# A nanobody against ribosomal silencing factor RsfS

The binder covers a surface of RsfS, from Planctomycetaceae, made of strands carrying acidic and hydrophobic side chains, a largely nonpolar loop, and a neighbouring helical stretch. All structures are computed, and each change in binding is a model's judgement of the interface rather than a measurement.

Target sequence: MQTTNGDTEISQPEMDHSREEQLRESRKNAIRCARVADEYKCKDVVVLDMSTVTPIVDFFVLGTGITPRQMRAAADESDRVLEQTGNGRIGMEGRDSNVWVLNDYGDIVLHLFSSEAREMYNLEGLWADAKLVDWKTEEAE

Starting nanobody: QVQLVESGGGLVQVGGSLRLSCVVSGSILSLGIVGWYRQAPGKRREMVADILLNGRINYAGSVKGRFTISRDNAKKTSYLQMNNVKPEDTGVYYCRLLQYRFYWGQGTQVTVSS

In silico complex, binder last:
Amino acid sequence: MQTTNGDTEISQPEMDHSREEQLRESRKNAIRCARVADEYKCKDVVVLDMSTVTPIVDFFVLGTGITPRQMRAAADESDRVLEQTGNGRIGMEGRDSNVWVLNDYGDIVLHLFSSEAREMYNLEGLWADAKLVDWKTEEAE
Amino acid sequence: QVQLVESGGGLVQVGGSLRLSCVVSGSILSLGIVGWYRQAPGKRREMVADILLNGRINYAGSVKGRFTISRDNAKKTSYLQMNNVKPEDTGVYYCRLLQYRFYWGQGTQVTVSS
């Protein structure tokens, strides 16, 4: 028996099917989160599929905000939207920041940056191996 | 589980030096983005310094030129060298790791006395 790669290649069928279903739901929620950021006028909204990069988080949602109030409002609305799906926030940083607001939902992490911070921290470049999700055209239903 | 433990705090005289350490343990491969924050009595927690994965370093204006952040990836440890300390540097110092999500240490007290 050759098992040289992958995290859990000998997992039960129910566990594999359950993980696939979880990823589909997480993807829908990440798209919802991106659309919230877009509705609140955040720029350069990007969804990164981190599920092939790490078992720790499934998706990043990145956006660029203009003001702290705007970023806070987008993050707060993301909380409200994801709470309705049972995917409540487990962590939060920088709610009143003019630099970097982060909401952690476990499977999804929302990052909202000022323009300067977006370039400085460069999470897209850091995780360039992550696949992009086409959140504009992909249905979240 | 990822744990961050700060150490090296204590009493230091104005103008003196102190070196803080943050040891990261648990199932991580790299230090991601490592930062140091501090909270003075009655004030909000503020950023002191961070190191990005590409090695870029940012400092708060109030500590630039006096504090130096560094890391040793082999030991999974970050250091904050505090030189020429001032009374306003008094507070609890926390390390923070962004590795897919934020992790915080419990903090170490630094008290600057005359």

Numbering runs sequentially along each chain and follows no antibody scheme. At the start, the binder's CDR3 lies across the strands, near target Glu93, Trp100, Leu102 and Asp104, and reaches the loop from target Met50 to Val57. CDR1 and CDR2 meet the helical stretch at target Met120, Tyr121 and Leu126. Each design is made from the best one so far, the incumbent, and compared with it.

## CDR3 on the strands

Design 1, Phe102Pro, is predicted to bind more tightly than the start and becomes the incumbent. The phenylalanine rests against target Glu93, Trp100 and Leu102, and proline exchanges the Trp100 contact for one with target Asp104. Binder Arg96 also gains a salt bridge to target Glu93. Proline may stiffen CDR3, or its smaller ring may leave room for that charge pair.

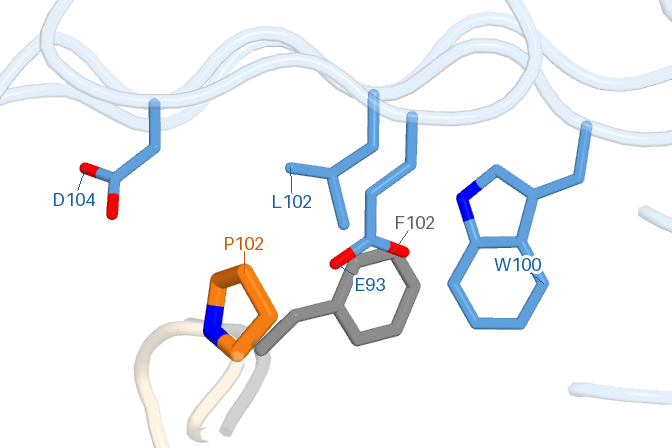
Phe102Pro, with the old side chain in gray, the new one in orange, and target Glu93, Trp100, Leu102 and Asp104 in blue. In every panel, a dashed line is a polar contact in that particular model; a bond that most other predictions lack is treated as absent in the text.

## The helical stretch and the nonpolar loop

Design 2, Leu53Lys, scores far below the incumbent. This CDR2 leucine lies against target Leu126, a pairing of two hydrocarbon side chains. The model cannot place the variant reliably, so its contacts are unknown, but a positive charge may be unwelcome here.

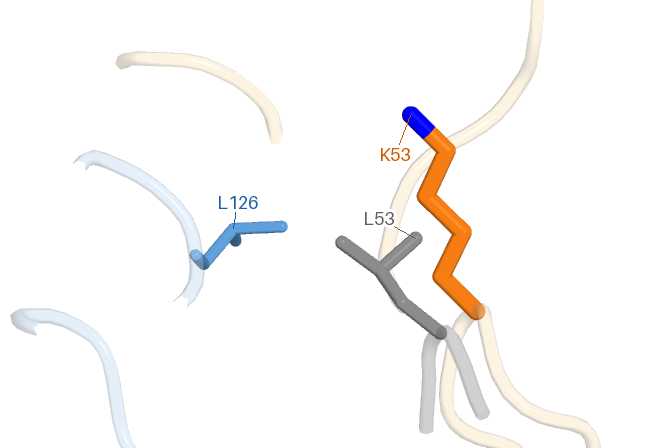
Leu53Lys beside target Leu126, with the variant laid onto the earlier design's pose.

Design 3, Tyr100Asn, is much less likely to bind, by the model. The CDR3 tyrosine spans target Met50, Thr54, Ile56, Val57 and Trp127, while the variant has no dependable binding position. A short polar amide is probably a poor substitute for a broad ring on this mostly hydrophobic patch.

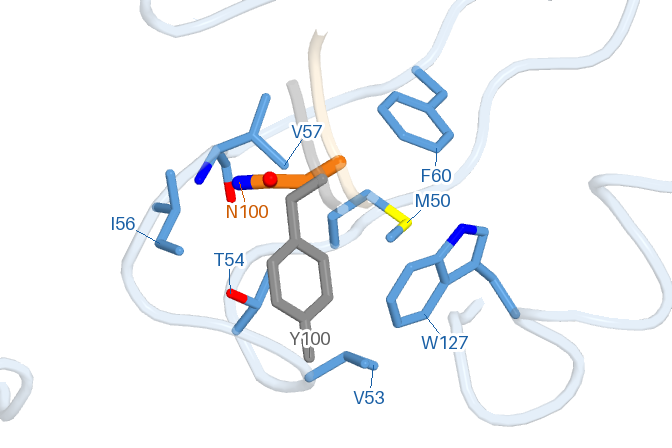
Tyr100Asn among target Met50, Thr54, Ile56, Val57 and Trp127.

For design 4, Asp50Val + Gln99Trp, predicted affinity is lower. In the incumbent, CDR2 Asp50 hydrogen-bonds to target Tyr121, and CDR3 Gln99 only grazes target Trp127. The variant's placement is uncertain. Valine's side chain cannot make that hydrogen bond and tryptophan adds considerable bulk, so either edit could be responsible.

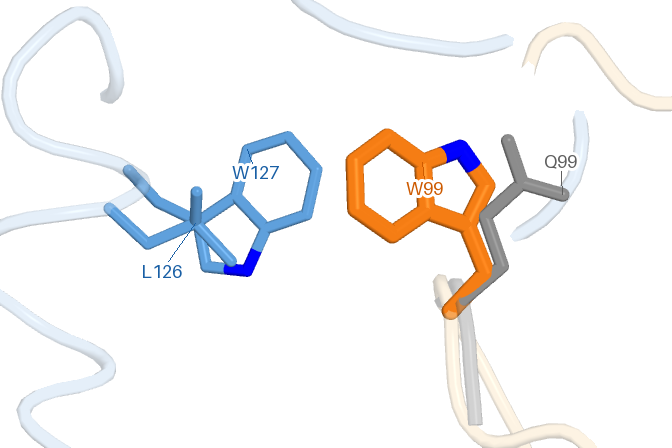
The Gln99Trp edit near target Leu126 and Trp127.

Design 5, Gln99Phe + Tyr100Ser, is predicted to bind far more weakly. The edits remove the ring that covers the target's nonpolar loop and add one at a position that scarcely reaches target Trp127. No trustworthy complex emerges, which suggests that an aromatic next door cannot stand in for the tyrosine.

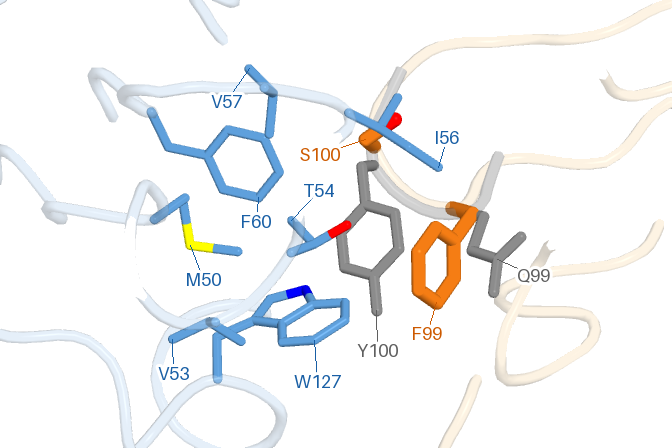
Gln99Phe + Tyr100Ser with target Met50, Thr54, Ile56, Val57 and Trp127.

## CDR2 and CDR1 around target Tyr121

Design 6, Leu53Gln + Asn58Pro, scores above the incumbent, and both edits are carried forward. Gln53 keeps the leucine's contact with target Leu126. Asn58 sits against target Met120, whereas the proline only brushes target Tyr121. These contacts do not explain the gain. Proline may steady the CDR2 backbone, but neither edit can be credited separately.

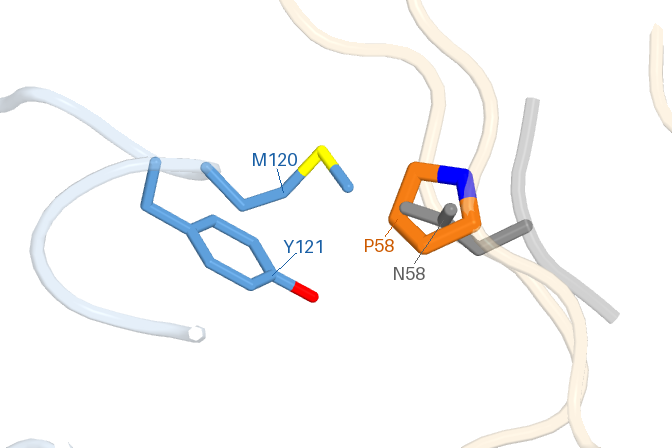
The Asn58Pro edit beside target Met120 and Tyr121.

Design 7, Ile33Val, is predicted to be damaging. Both versions of this CDR1 residue touch target Tyr121, but framework Arg44 loses its contact with target Asp96. Removing a single carbon may loosen the fit enough to shift the binder.

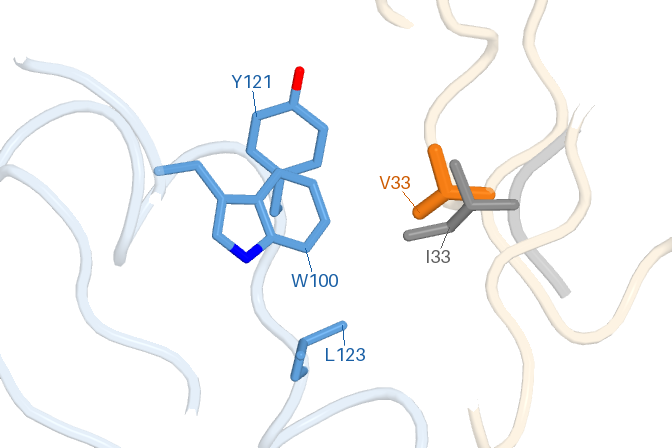
Ile33Val with target Trp100, Tyr121 and Leu123.

## CDR3 between target Trp127 and Asp104

Design 8, Gln99Met + Tyr100Phe, is less likely to bind, by the model. Methionine engages target Trp127 more fully than glutamine does, and phenylalanine retains all the tyrosine's partners. Binder Arg101 now leans on target Ile56 but no longer hydrogen-bonds to its backbone. The cost could come from the missing hydroxyl, the methionine or both.

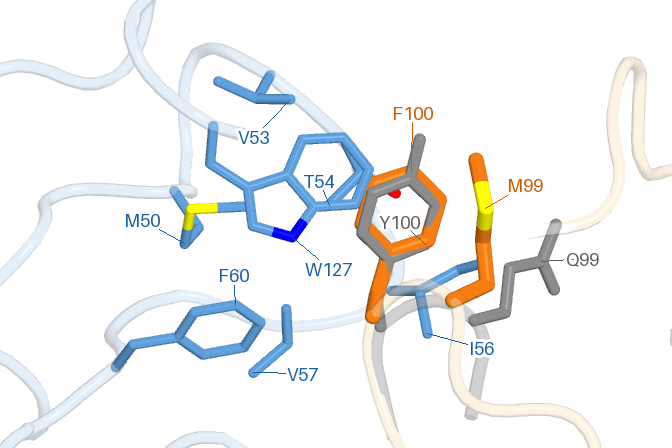
Gln99Met + Tyr100Phe among target Met50, Thr54, Ile56, Val57 and Trp127.

With design 9, Arg101Tyr, predicted affinity is much lower. The arginine forms a salt bridge with target Asp104 and hydrogen bonds to the backbone of target Ile56 and Gly106. Tyrosine merely rests on Ile56. New hydrogen bonds, from binder Gln53 to the backbone of target Leu126 and from the binder's Gln99 backbone to target Trp127, do not compensate. The site appears to favor a positive group that can donate several hydrogen bonds.

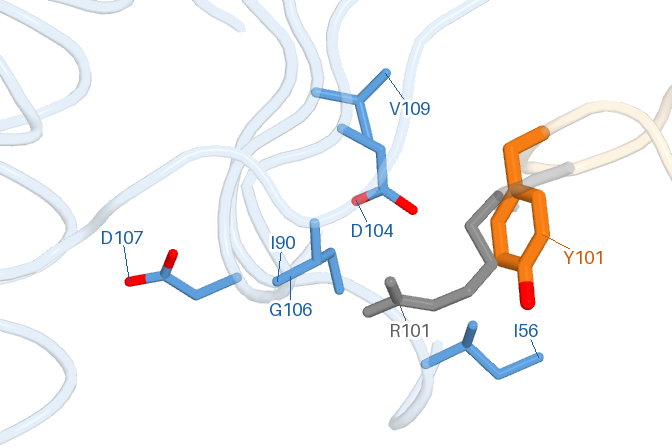
Arg101Tyr with target Ile56, Asp104 and Gly106.

## CDR2 at target Met120

Design 10, Arg56Ile, is predicted to be advantageous and becomes the incumbent. Old and new side chains both lie against target Met120, so the difference may be one of chemistry. A compact hydrocarbon plausibly suits methionine better than a long, flexible, charged side chain does.

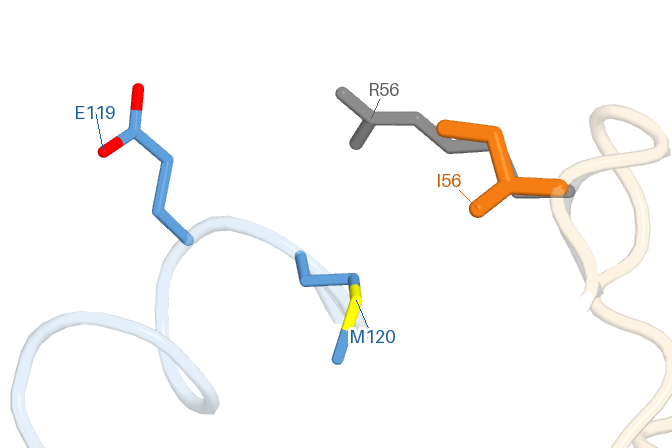
Arg56Ile beside target Glu119 and Met120.

## CDR3 over the loop and target Trp127

Design 11, Tyr100Ala, scores below the new incumbent. Alanine still touches target Thr54, Ile56, Val57 and Trp127 but falls short of Met50, and binder Pro102 loses target Asp104. A methyl group presumably fills too little of the patch. The penalty is milder than for asparagine, perhaps because alanine is nonpolar, although the incumbents differ.

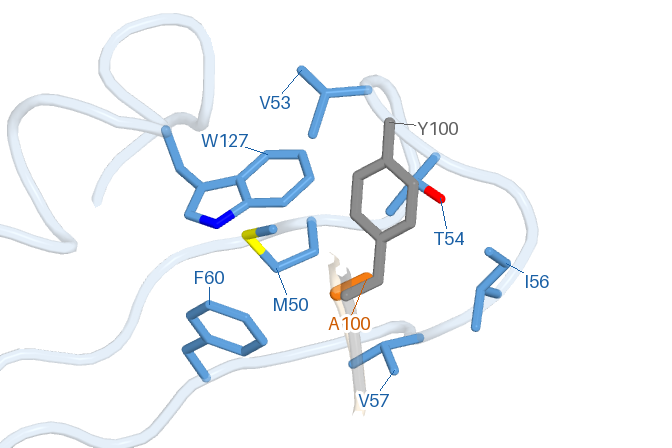
Tyr100Ala among target Met50, Thr54, Ile56, Val57 and Trp127.

Design 12, Gln99Phe alone, is predicted to be severely damaging. The ring settles against target Trp127, which glutamine hardly reaches, so the contacts leave the loss unexplained. A large hydrophobic residue here may disturb the shape of CDR3, an idea consistent with the earlier paired edits at this position.

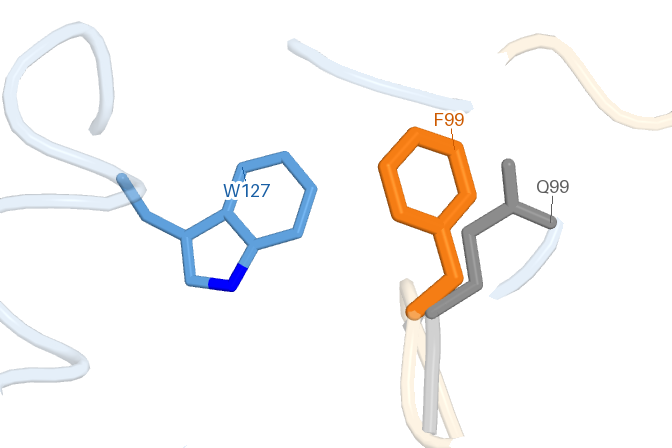
Gln99Phe next to target Trp127.

By the model, design 13, Tyr100Ser + Pro102Tyr, is far less likely to bind. It gives up both the ring on the nonpolar loop and the proline against target Glu93, Leu102 and Asp104. The resulting complex is too uncertain to show new contacts, and the effects of the edits cannot be separated.

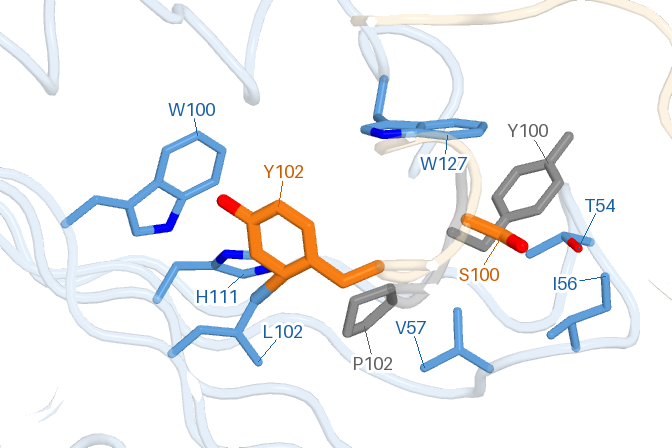
Tyr100Ser + Pro102Tyr with target Ile56, Val57, Trp100, Leu102 and Trp127.

## CDR2 beside target Met120 and Tyr121

Design 14, Pro58Leu, is predicted to bind more weakly. In the current incumbent the proline sits against target Met120, and leucine reaches both Met120 and Tyr121. Since the wider contact brings no benefit, proline's restraint on the backbone may matter more than reach.

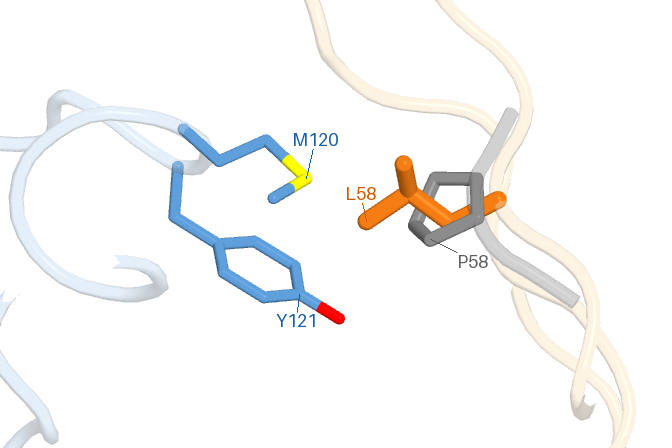
Pro58Leu beside target Met120 and Tyr121.

Design 15, Pro58Tyr, also scores below the incumbent. Tyrosine keeps the contact with target Met120, hydrogen-bonds to its backbone and touches target Tyr121. Meanwhile binder Ile33 loses Tyr121 and binder Leu52 loses Met120. The large ring seems to gain its contacts at its neighbours' expense.

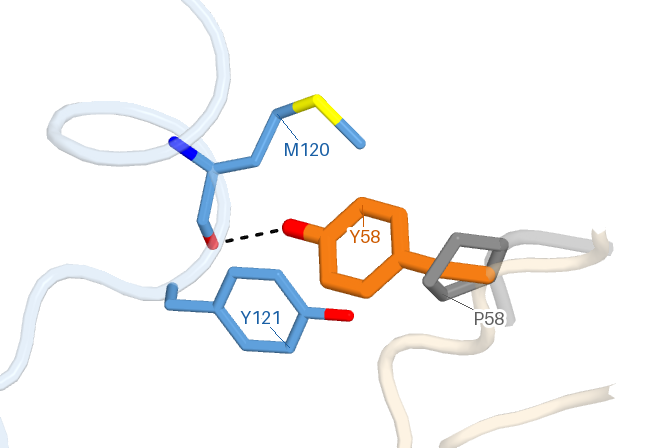
Pro58Tyr beside target Met120 and Tyr121.

## The acidic strands and target Leu126

For design 16, Arg101Tyr + Pro102Asp, predicted affinity is lower. Tyrosine hydrogen-bonds to target Asp104 in place of the salt bridge and loses target Gly106, while aspartate keeps only target Leu102 of the proline's partners. The salt bridge to target Glu93 passes from binder Arg96 to Arg45. Binder Ile33 moves from target Tyr121 to Leu126, binder Leu98 gains target Leu123, and binder Tyr100 loses target Ile56. Making CDR3 more negative opposite acidic strands may drive this rearrangement.

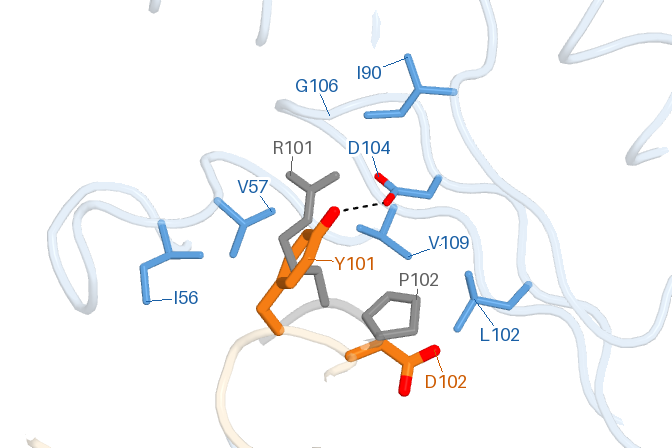
Arg101Tyr + Pro102Asp with target Ile56, Leu102, Asp104 and Gly106.

Design 17, Gln53Lys, is predicted to bind much more weakly. Lysine touches target Leu126 just as glutamine does, so the contacts offer no explanation. Lysine fares badly here whether it replaces leucine or glutamine, which points to its charge as a likely cause.

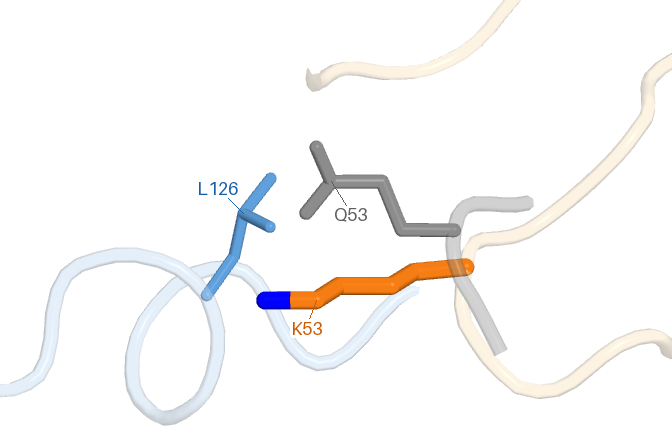
Gln53Lys beside target Leu126.

## The whole interface

The best overall is design 10, which carries Leu53Gln + Arg56Ile + Asn58Pro + Phe102Pro. It scores far above the starting nanobody, and the model has moderate confidence in its interface.

Final sequence: QVQLVESGGGLVQVGGSLRLSCVVSGSILSLGIVGWYRQAPGKRREMVADILQNGIIPYAGSVKGRFTISRDNAKKTSYLQMNNVKPEDTGVYYCRLLQYRPYWGQGTQVTVSS

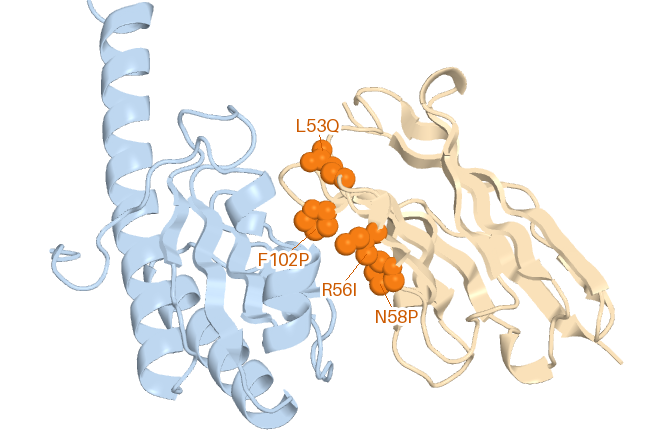
The final complex, with the target in pale blue, the binder in pale orange, and side chains that differ from the start as orange spheres.

The predictions favor a binder anchored by CDR3. Tyrosine at position 100 covers the target's nonpolar loop and Trp127, and arginine at 101 pairs with target Asp104 while bonding to nearby backbone. Proline is preferred at 102, with binder Arg96 and Trp104 engaging target Glu93 and binder Leu98 resting on target Trp100.

On the helical side, they favor isoleucine at binder position 33 against target Tyr121, where binder Asp50 keeps its hydrogen bond. Isoleucine at 56 and proline at 58 suit target Met120, and an uncharged residue at 53 suits target Leu126.

They argue against lysine at binder position 53, small side chains at 100, loss of the arginine at 101, and bulky hydrophobic residues at 58 or 99. At those last two positions, extra contact with the target comes with weaker predicted binding.